Engineer: The target is a type II toxin-antitoxin system PemK/MazF family toxin from Actinomycetota.

Target sequence: MPANRRGDCLERRGDRRHDRRGALVTPAQGDIWWAEAEDRRRPVLVVTRDEAVPVLGRILVAPVTRTVRGIPTEMPLDAADGLPQPCAASFDNLQPIRKSFLTDRLGSIRHRRYEICAALEALADC

Starting minibinder: SREIEERIGRAMRKLVERIAEAIRTSPEEEAKRRISEAVLEVYREFEDEIDFVRVLLIALNIAANNPEAALRYAERYLREFEAELQ

Modelled complex:
Amino acid sequence: MPANRRGDCLERRGDRRHDRRGALVTPAQGDIWWAEAEDRRRPVLVVTRDEAVPVLGRILVAPVTRTVRGIPTEMPLDAADGLPQPCAASFDNLQPIRKSFLTDRLGSIRHRRYEICAALEALADC
Amino acid sequence: SREIEERIGRAMRKLVERIAEAIRTSPEEEAKRRISEAVLEVYREFEDEIDFVRVLLIALNIAANNPEAALRYAERYLREFEAELQ
């Protein structure tokens, strides 16, 4: 991997002051982000509705894992969704996370928002 | 601790009652607003109780589209929570 400053995404993110239009991206429902955990980074799917995100200190995310169990509380994801290999967002492991733990947006599955809502409602019917 | 668990149980029971009343006494869009407000009030009181915050945020997101499903979720959690305190 080149060590030059051009290939370092951190440097470009540090230059957000150059974009006066608010270069910071607010998490939105359906977004897939890298989330920094204490001992590792992992992808997460944002499930909190857009209207609630600004007023919450923590938002709800579904962890994205490479182990796909084929259970009803998973949403399968793949390269079309911005992930390098098949994986699943796990709605049986929803987690509150601080917005500041979201570091890089990988993609979005906003076109699949109906599936997110259906998975959330399925948690109620058990 | 036992004190925190008892406070959570009381808060959750009150929240379930508030959700049910909002559904019974309001048109659906008003019920969604009332439920969101009630859940957020409890959330602010218990911000450090991460397992309970998880439940509150789940209920909040369900209620945004389906108040009756949010009630079923909250009622199930309360039953399971109280059973474990036995």

Analyst: All structures and binding effects here come from computation rather than measurement.

Engineer: What does I to L at position 62, in the binder's third helix, do?

Analyst: It is predicted to strengthen binding greatly, and it becomes the baseline. I62 touches the target's L120, while L62 also reaches E121 and A124. Leucine branches farther from the backbone, which may fit this target helix better. Nearby, the binder's N61 moves its hydrogen bond from the target backbone at R49 to V47.

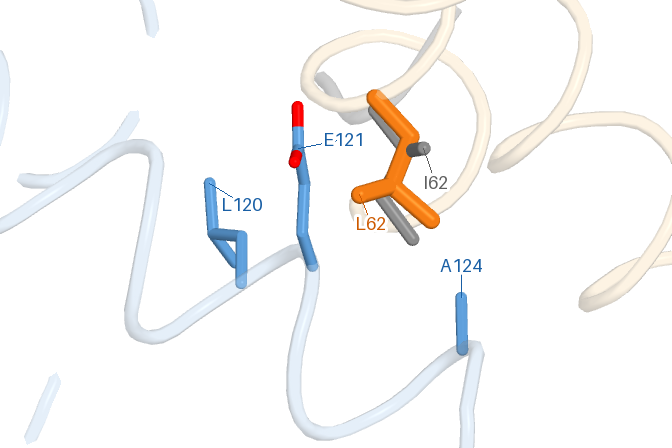
I to L at position 62 beside L120, E121 and A124, with the old side chain gray, the new one orange and target residues blue. The close-ups each come from a single predicted structure, whose polar contacts are dashed; a bond that most other predictions lack is treated as absent in the text.

Engineer: And R to I at position 76, in the fourth helix?

Analyst: That is expected to be a far weaker binder, so R76 stays. Arginine hydrogen bonds to the target backbone at L123 and C126, whereas isoleucine only grazes A124 and C126. Its short, nonpolar side chain cannot donate those bonds, which probably explains the loss.

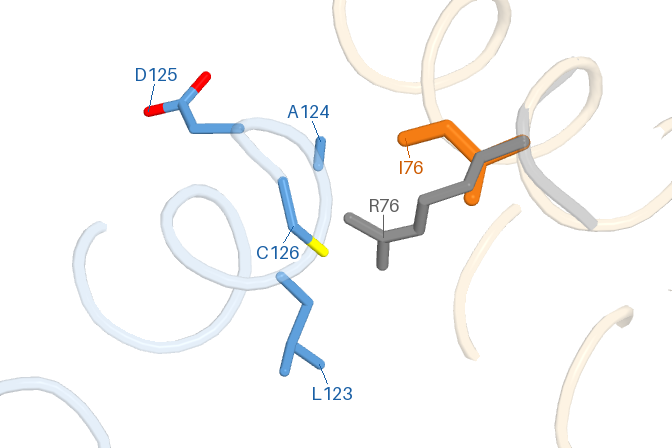
R to I at position 76, with target residues L123 to C126.

Engineer: What about R to H at position 54, in the third helix?

Analyst: It underperforms badly in silico and is dropped. Histidine keeps both the hydrogen bond to the target's L94 backbone and the contact with P96, so its own contacts don't explain the result. The binder's I50 and V53 do lose P96, suggesting a poorer fit around that proline.

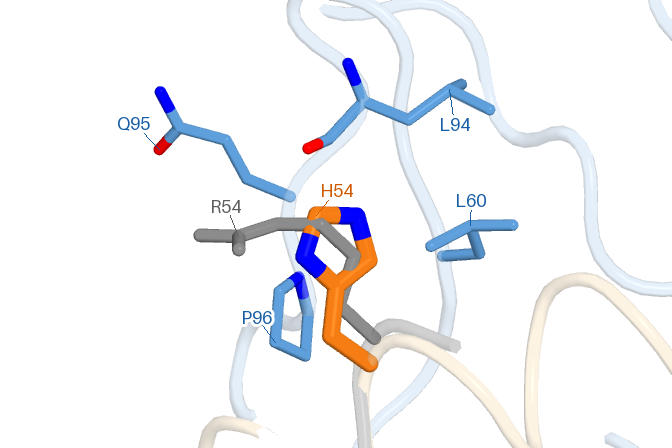
R to H at position 54, with the target's L60, L94, Q95 and P96.

Engineer: How does R to F at position 76 fare?

Analyst: It is predicted to bind more weakly, and the baseline stands. Phenylalanine merely brushes the target's C126 and gives up arginine's hydrogen bonds. The backbone of the binder's E47 gains a bond to the target's R58, but that apparently doesn't compensate.

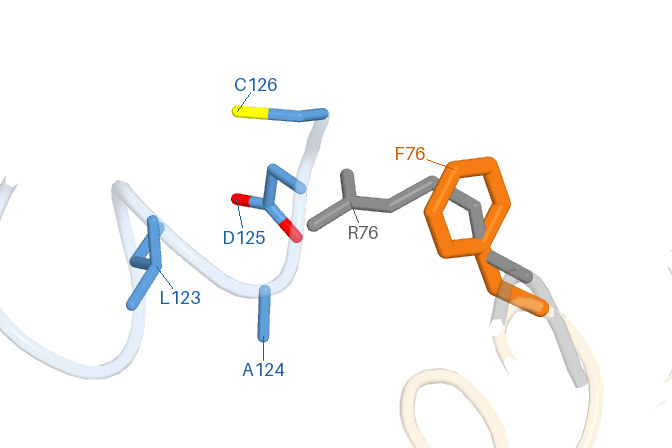
R to F at position 76, with target residues L123 to C126.

Engineer: Next is N to R at position 61, in the third helix.

Analyst: This is predicted to weaken binding sharply and is not kept. N61 bonds to the target's V47 backbone and lies against V47 and L120. With arginine, the binder cannot be placed reliably, so its contacts are unknown. A long, positive side chain may be hard to accommodate there.

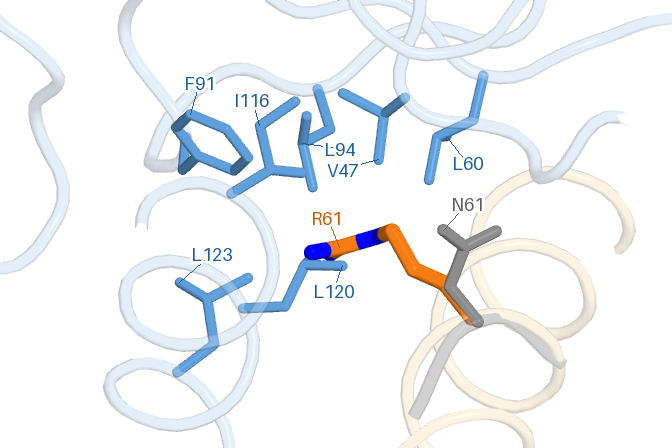
N to R at position 61, laid onto the earlier pose, with target residues including V47, L60 and L120.

Engineer: And N to E at position 61?

Analyst: Glutamate outperforms the baseline in silico and takes its place. It lies along the target's V47, T48 and R49, and bonds to the backbone of R49 instead of V47. Its extra length may suit this loop, and a negative charge is plausible beside an arginine.

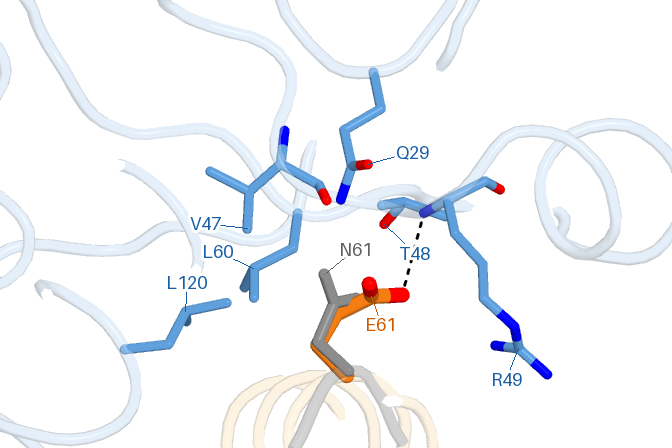
N to E at position 61, with target residues including V47, T48 and R49.

Engineer: Along that helix, what does A to F at position 64 do?

Analyst: Predicted binding is essentially unchanged, so alanine stays. Both residues touch the target's R49, and the ring finds no new partner. The binder's N66 loses a hydrogen bond to the target's E121. Extra bulk seems tolerated here but unrewarded.

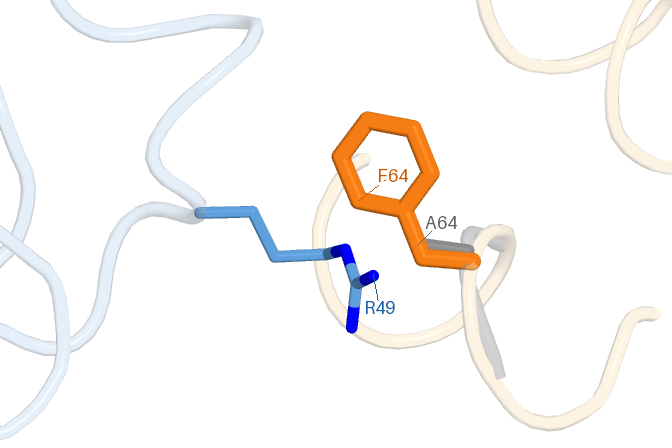
A to F at position 64, with the target's R49.

Engineer: What happens with E to Q at position 61?

Analyst: The result is expected to be a weaker binder, and E61 remains. Glutamine keeps the bond to the target's R49 backbone but rests against L120 rather than R49, and the binder's N66 loses its bond to E121. The side chains are similar in shape, so swapping the carboxylate for an amide may be the cost.

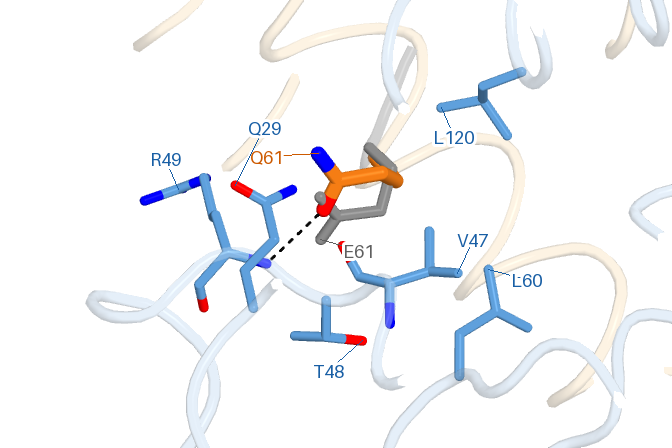
E to Q at position 61, with target residues including V47, T48, R49 and L120.

Engineer: The next step is L to S at position 57, also in the third helix.

Analyst: Serine is predicted to bind far more weakly and is discarded. Leucine nestles among the target's L56, I59, L60 and P96, while serine makes no lasting contact. The binder shifts, and its Y43, E47 and N66 lose hydrogen bonds. L57 looks like a hydrophobic anchor for the wider interface.

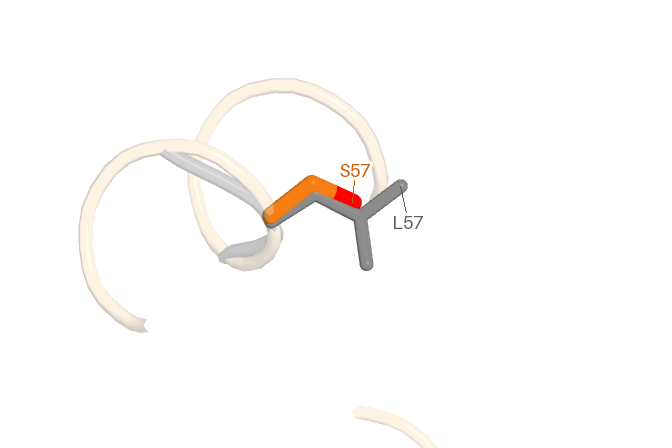
L to S at position 57, with the old binder laid onto the new pose and no target residue close enough to draw.

Engineer: How about R to K at position 76?

Analyst: It performs about equally in silico, and the baseline keeps arginine. In this baseline R76 bonds to the target backbone at L123, A124 and C126, while lysine bonds only at C126. Set beside isoleucine and phenylalanine, this suggests that a long, positive hydrogen bond donor is enough.

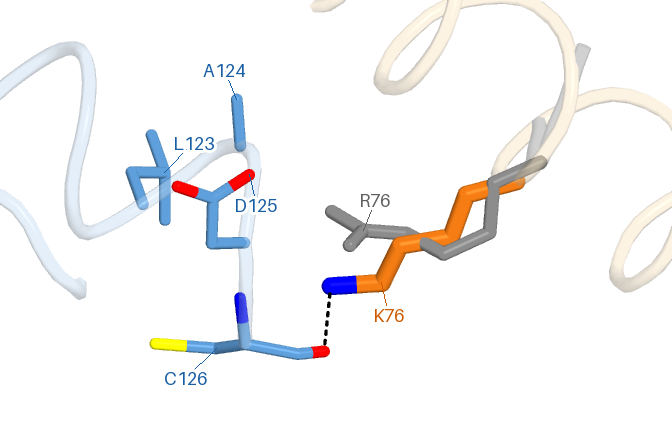
R to K at position 76, with target residues L123 to C126.

Engineer: And L to Y at position 57?

Analyst: That is predicted to weaken binding, so leucine stays. Tyrosine still touches the target's L56 and P96 and adds contact with R58, including a backbone hydrogen bond, but it loses I59 and L60. The binder's Y43 also loses its hold on L56, G57 and R58. The site seems to need leucine's shape, which neither a small polar group nor a large ring supplies.

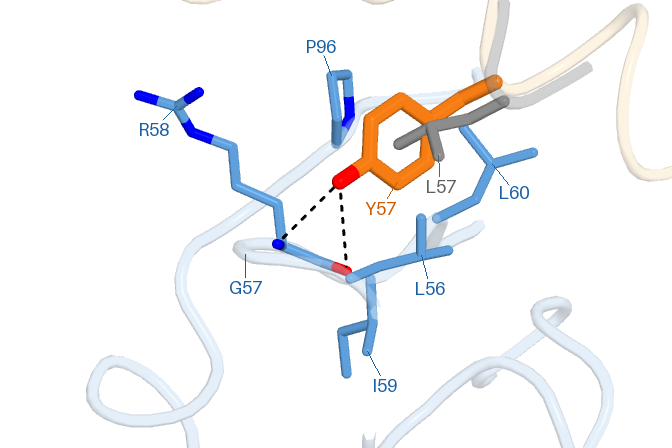
L to Y at position 57, with target residues L56 to L60 and P96.

Engineer: What does E to D at position 47, in a binder loop, change?

Analyst: Predicted binding hardly moves, and E47 is retained. Its backbone bonds to the target's R58, whereas D47 has no persistent contact. That bond comes and goes across other steps, so it probably contributes little.

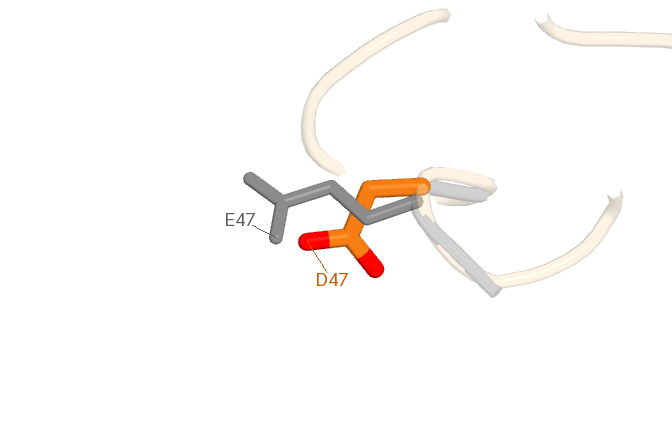
E to D at position 47, with no target residue close enough to draw.

Engineer: Next comes R to M at position 54.

Analyst: Methionine underperforms in silico and is set aside. It touches the target's P96, just as arginine does in this baseline. As with histidine, the binder's V53 loses P96. Arginine may help seat this part of the helix, though its direct contacts don't show why.

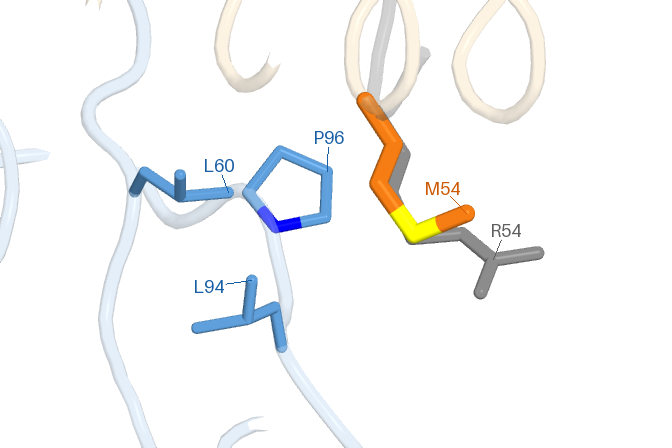
R to M at position 54, with the target's L60, L94 and P96.

Engineer: What about E to V at position 61?

Analyst: It is expected to bind about as well, and glutamate stays. Valine gives up the target's T48 and R49, including the hydrogen bond, and sits against V47 and L120. So a negative charge is not essential: compact hydrophobic contact may be an alternative way to fill this site.

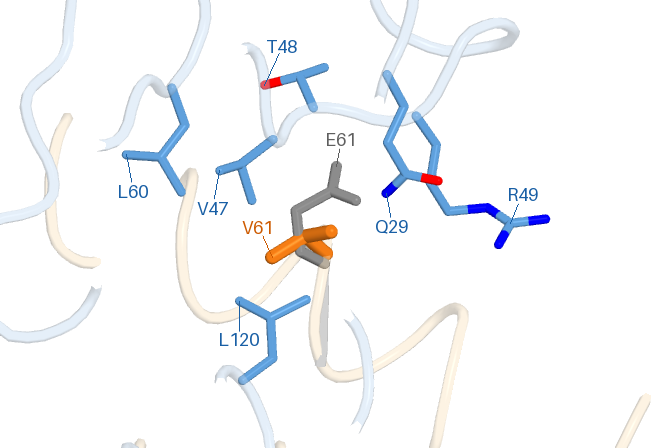
E to V at position 61, with target residues including V47, R49 and L120.

Engineer: And N to I at position 65, late in the third helix?

Analyst: Isoleucine is predicted to bind more tightly and joins the baseline. Asparagine touches only the target's C117, while isoleucine also covers L120 and E121, plausibly extending the nonpolar contact made by the binder's L62. The binder's L60 also gains contact and a backbone hydrogen bond with the target's R49.

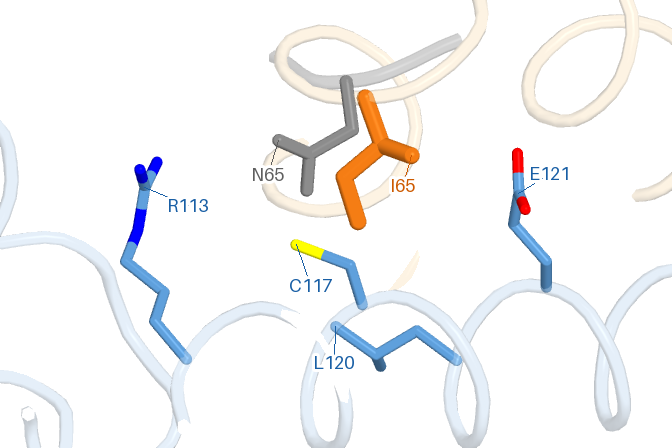
N to I at position 65, with the target's R113, C117, L120 and E121.

Engineer: On this baseline, what does E to Q at position 61 do?

Analyst: It underperforms heavily in silico, so E61 stays. Glutamate now forms a salt bridge with the target's R49, which neutral glutamine cannot. Glutamine bonds to the V47 and R49 backbone, but the binder's L60 loses its hold on R49. Those losses may explain why the substitution costs more than before.

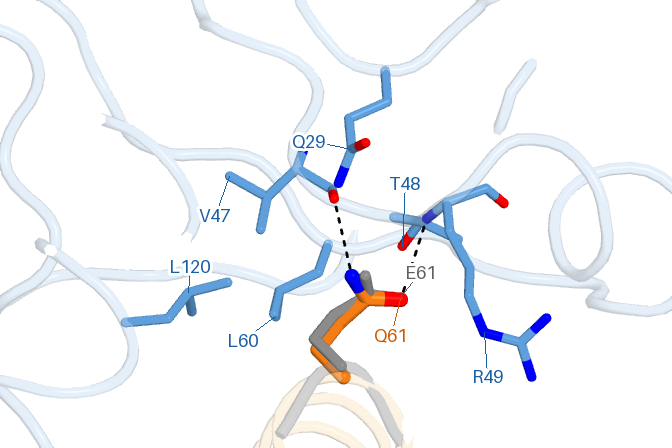
E to Q at position 61 in the I65 design, with target residues including V47, T48 and R49.

Engineer: What about A to L at position 69, in the fourth helix?

Analyst: No real change in binding is predicted, and alanine stays. A69 only skims the target's A124, while leucine rests against E121 and A124. However, the binder's Y73 loses A124, its N66 loses the bond to E121, and its L60 no longer lies against R49. Gains and losses may cancel.

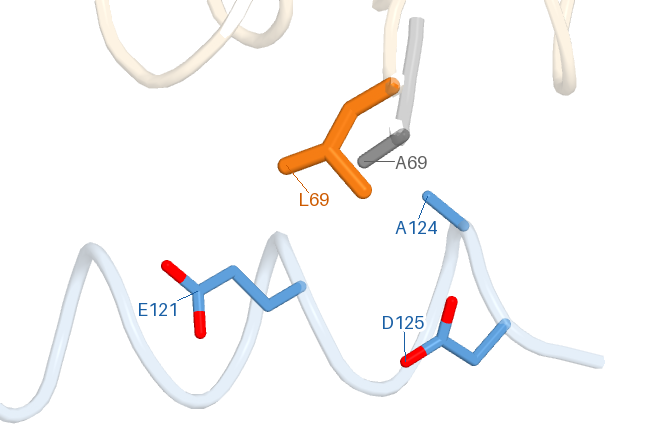
A to L at position 69, with the target's E121, A124 and D125.

Engineer: Which design comes out best overall?

Analyst: The one combining I to L at position 62, N to E at position 61 and N to I at position 65. It is predicted to bind far more tightly than the start, with a confidently modelled interface.

Final sequence: SREIEERIGRAMRKLVERIAEAIRTSPEEEAKRRISEAVLEVYREFEDEIDFVRVLLIALELAAINPEAALRYAERYLREFEAELQ

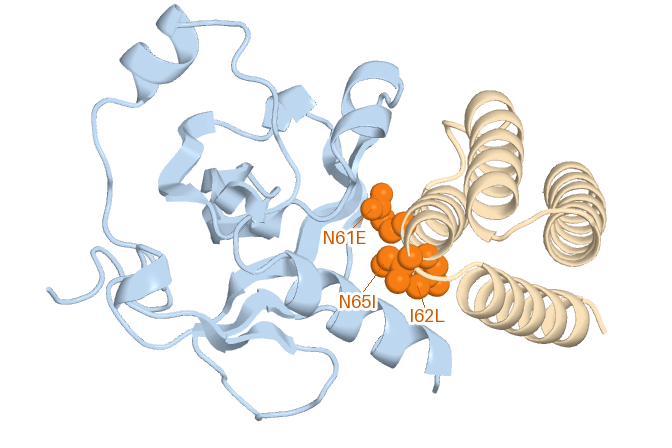
The final complex, with the target pale blue, the binder pale orange and side chains that differ from the start as orange spheres.

Engineer: So what does this target want from a binder?

Analyst: The predictions favor a third helix with well-fitted aliphatic side chains: L57 among the target's L56, I59, L60 and P96, and L62 and I65 against the target helix around L120. At binder position 61 they favor glutamate beside the target's R49, although valine performs comparably before I65 is introduced. They also favor arginine at position 54, near the target's P96, and arginine or lysine at position 76, bonding to the target's C-terminal backbone. The binder's Y43, I58 and R72 contact the target too, but their alternatives are untested.

The predictions argue against serine or tyrosine at binder position 57, arginine or glutamine at 61, histidine or methionine at 54, and nonpolar residues at 76. Extra bulk at 64 or 69, or a shorter acid at 47, brings no predicted gain.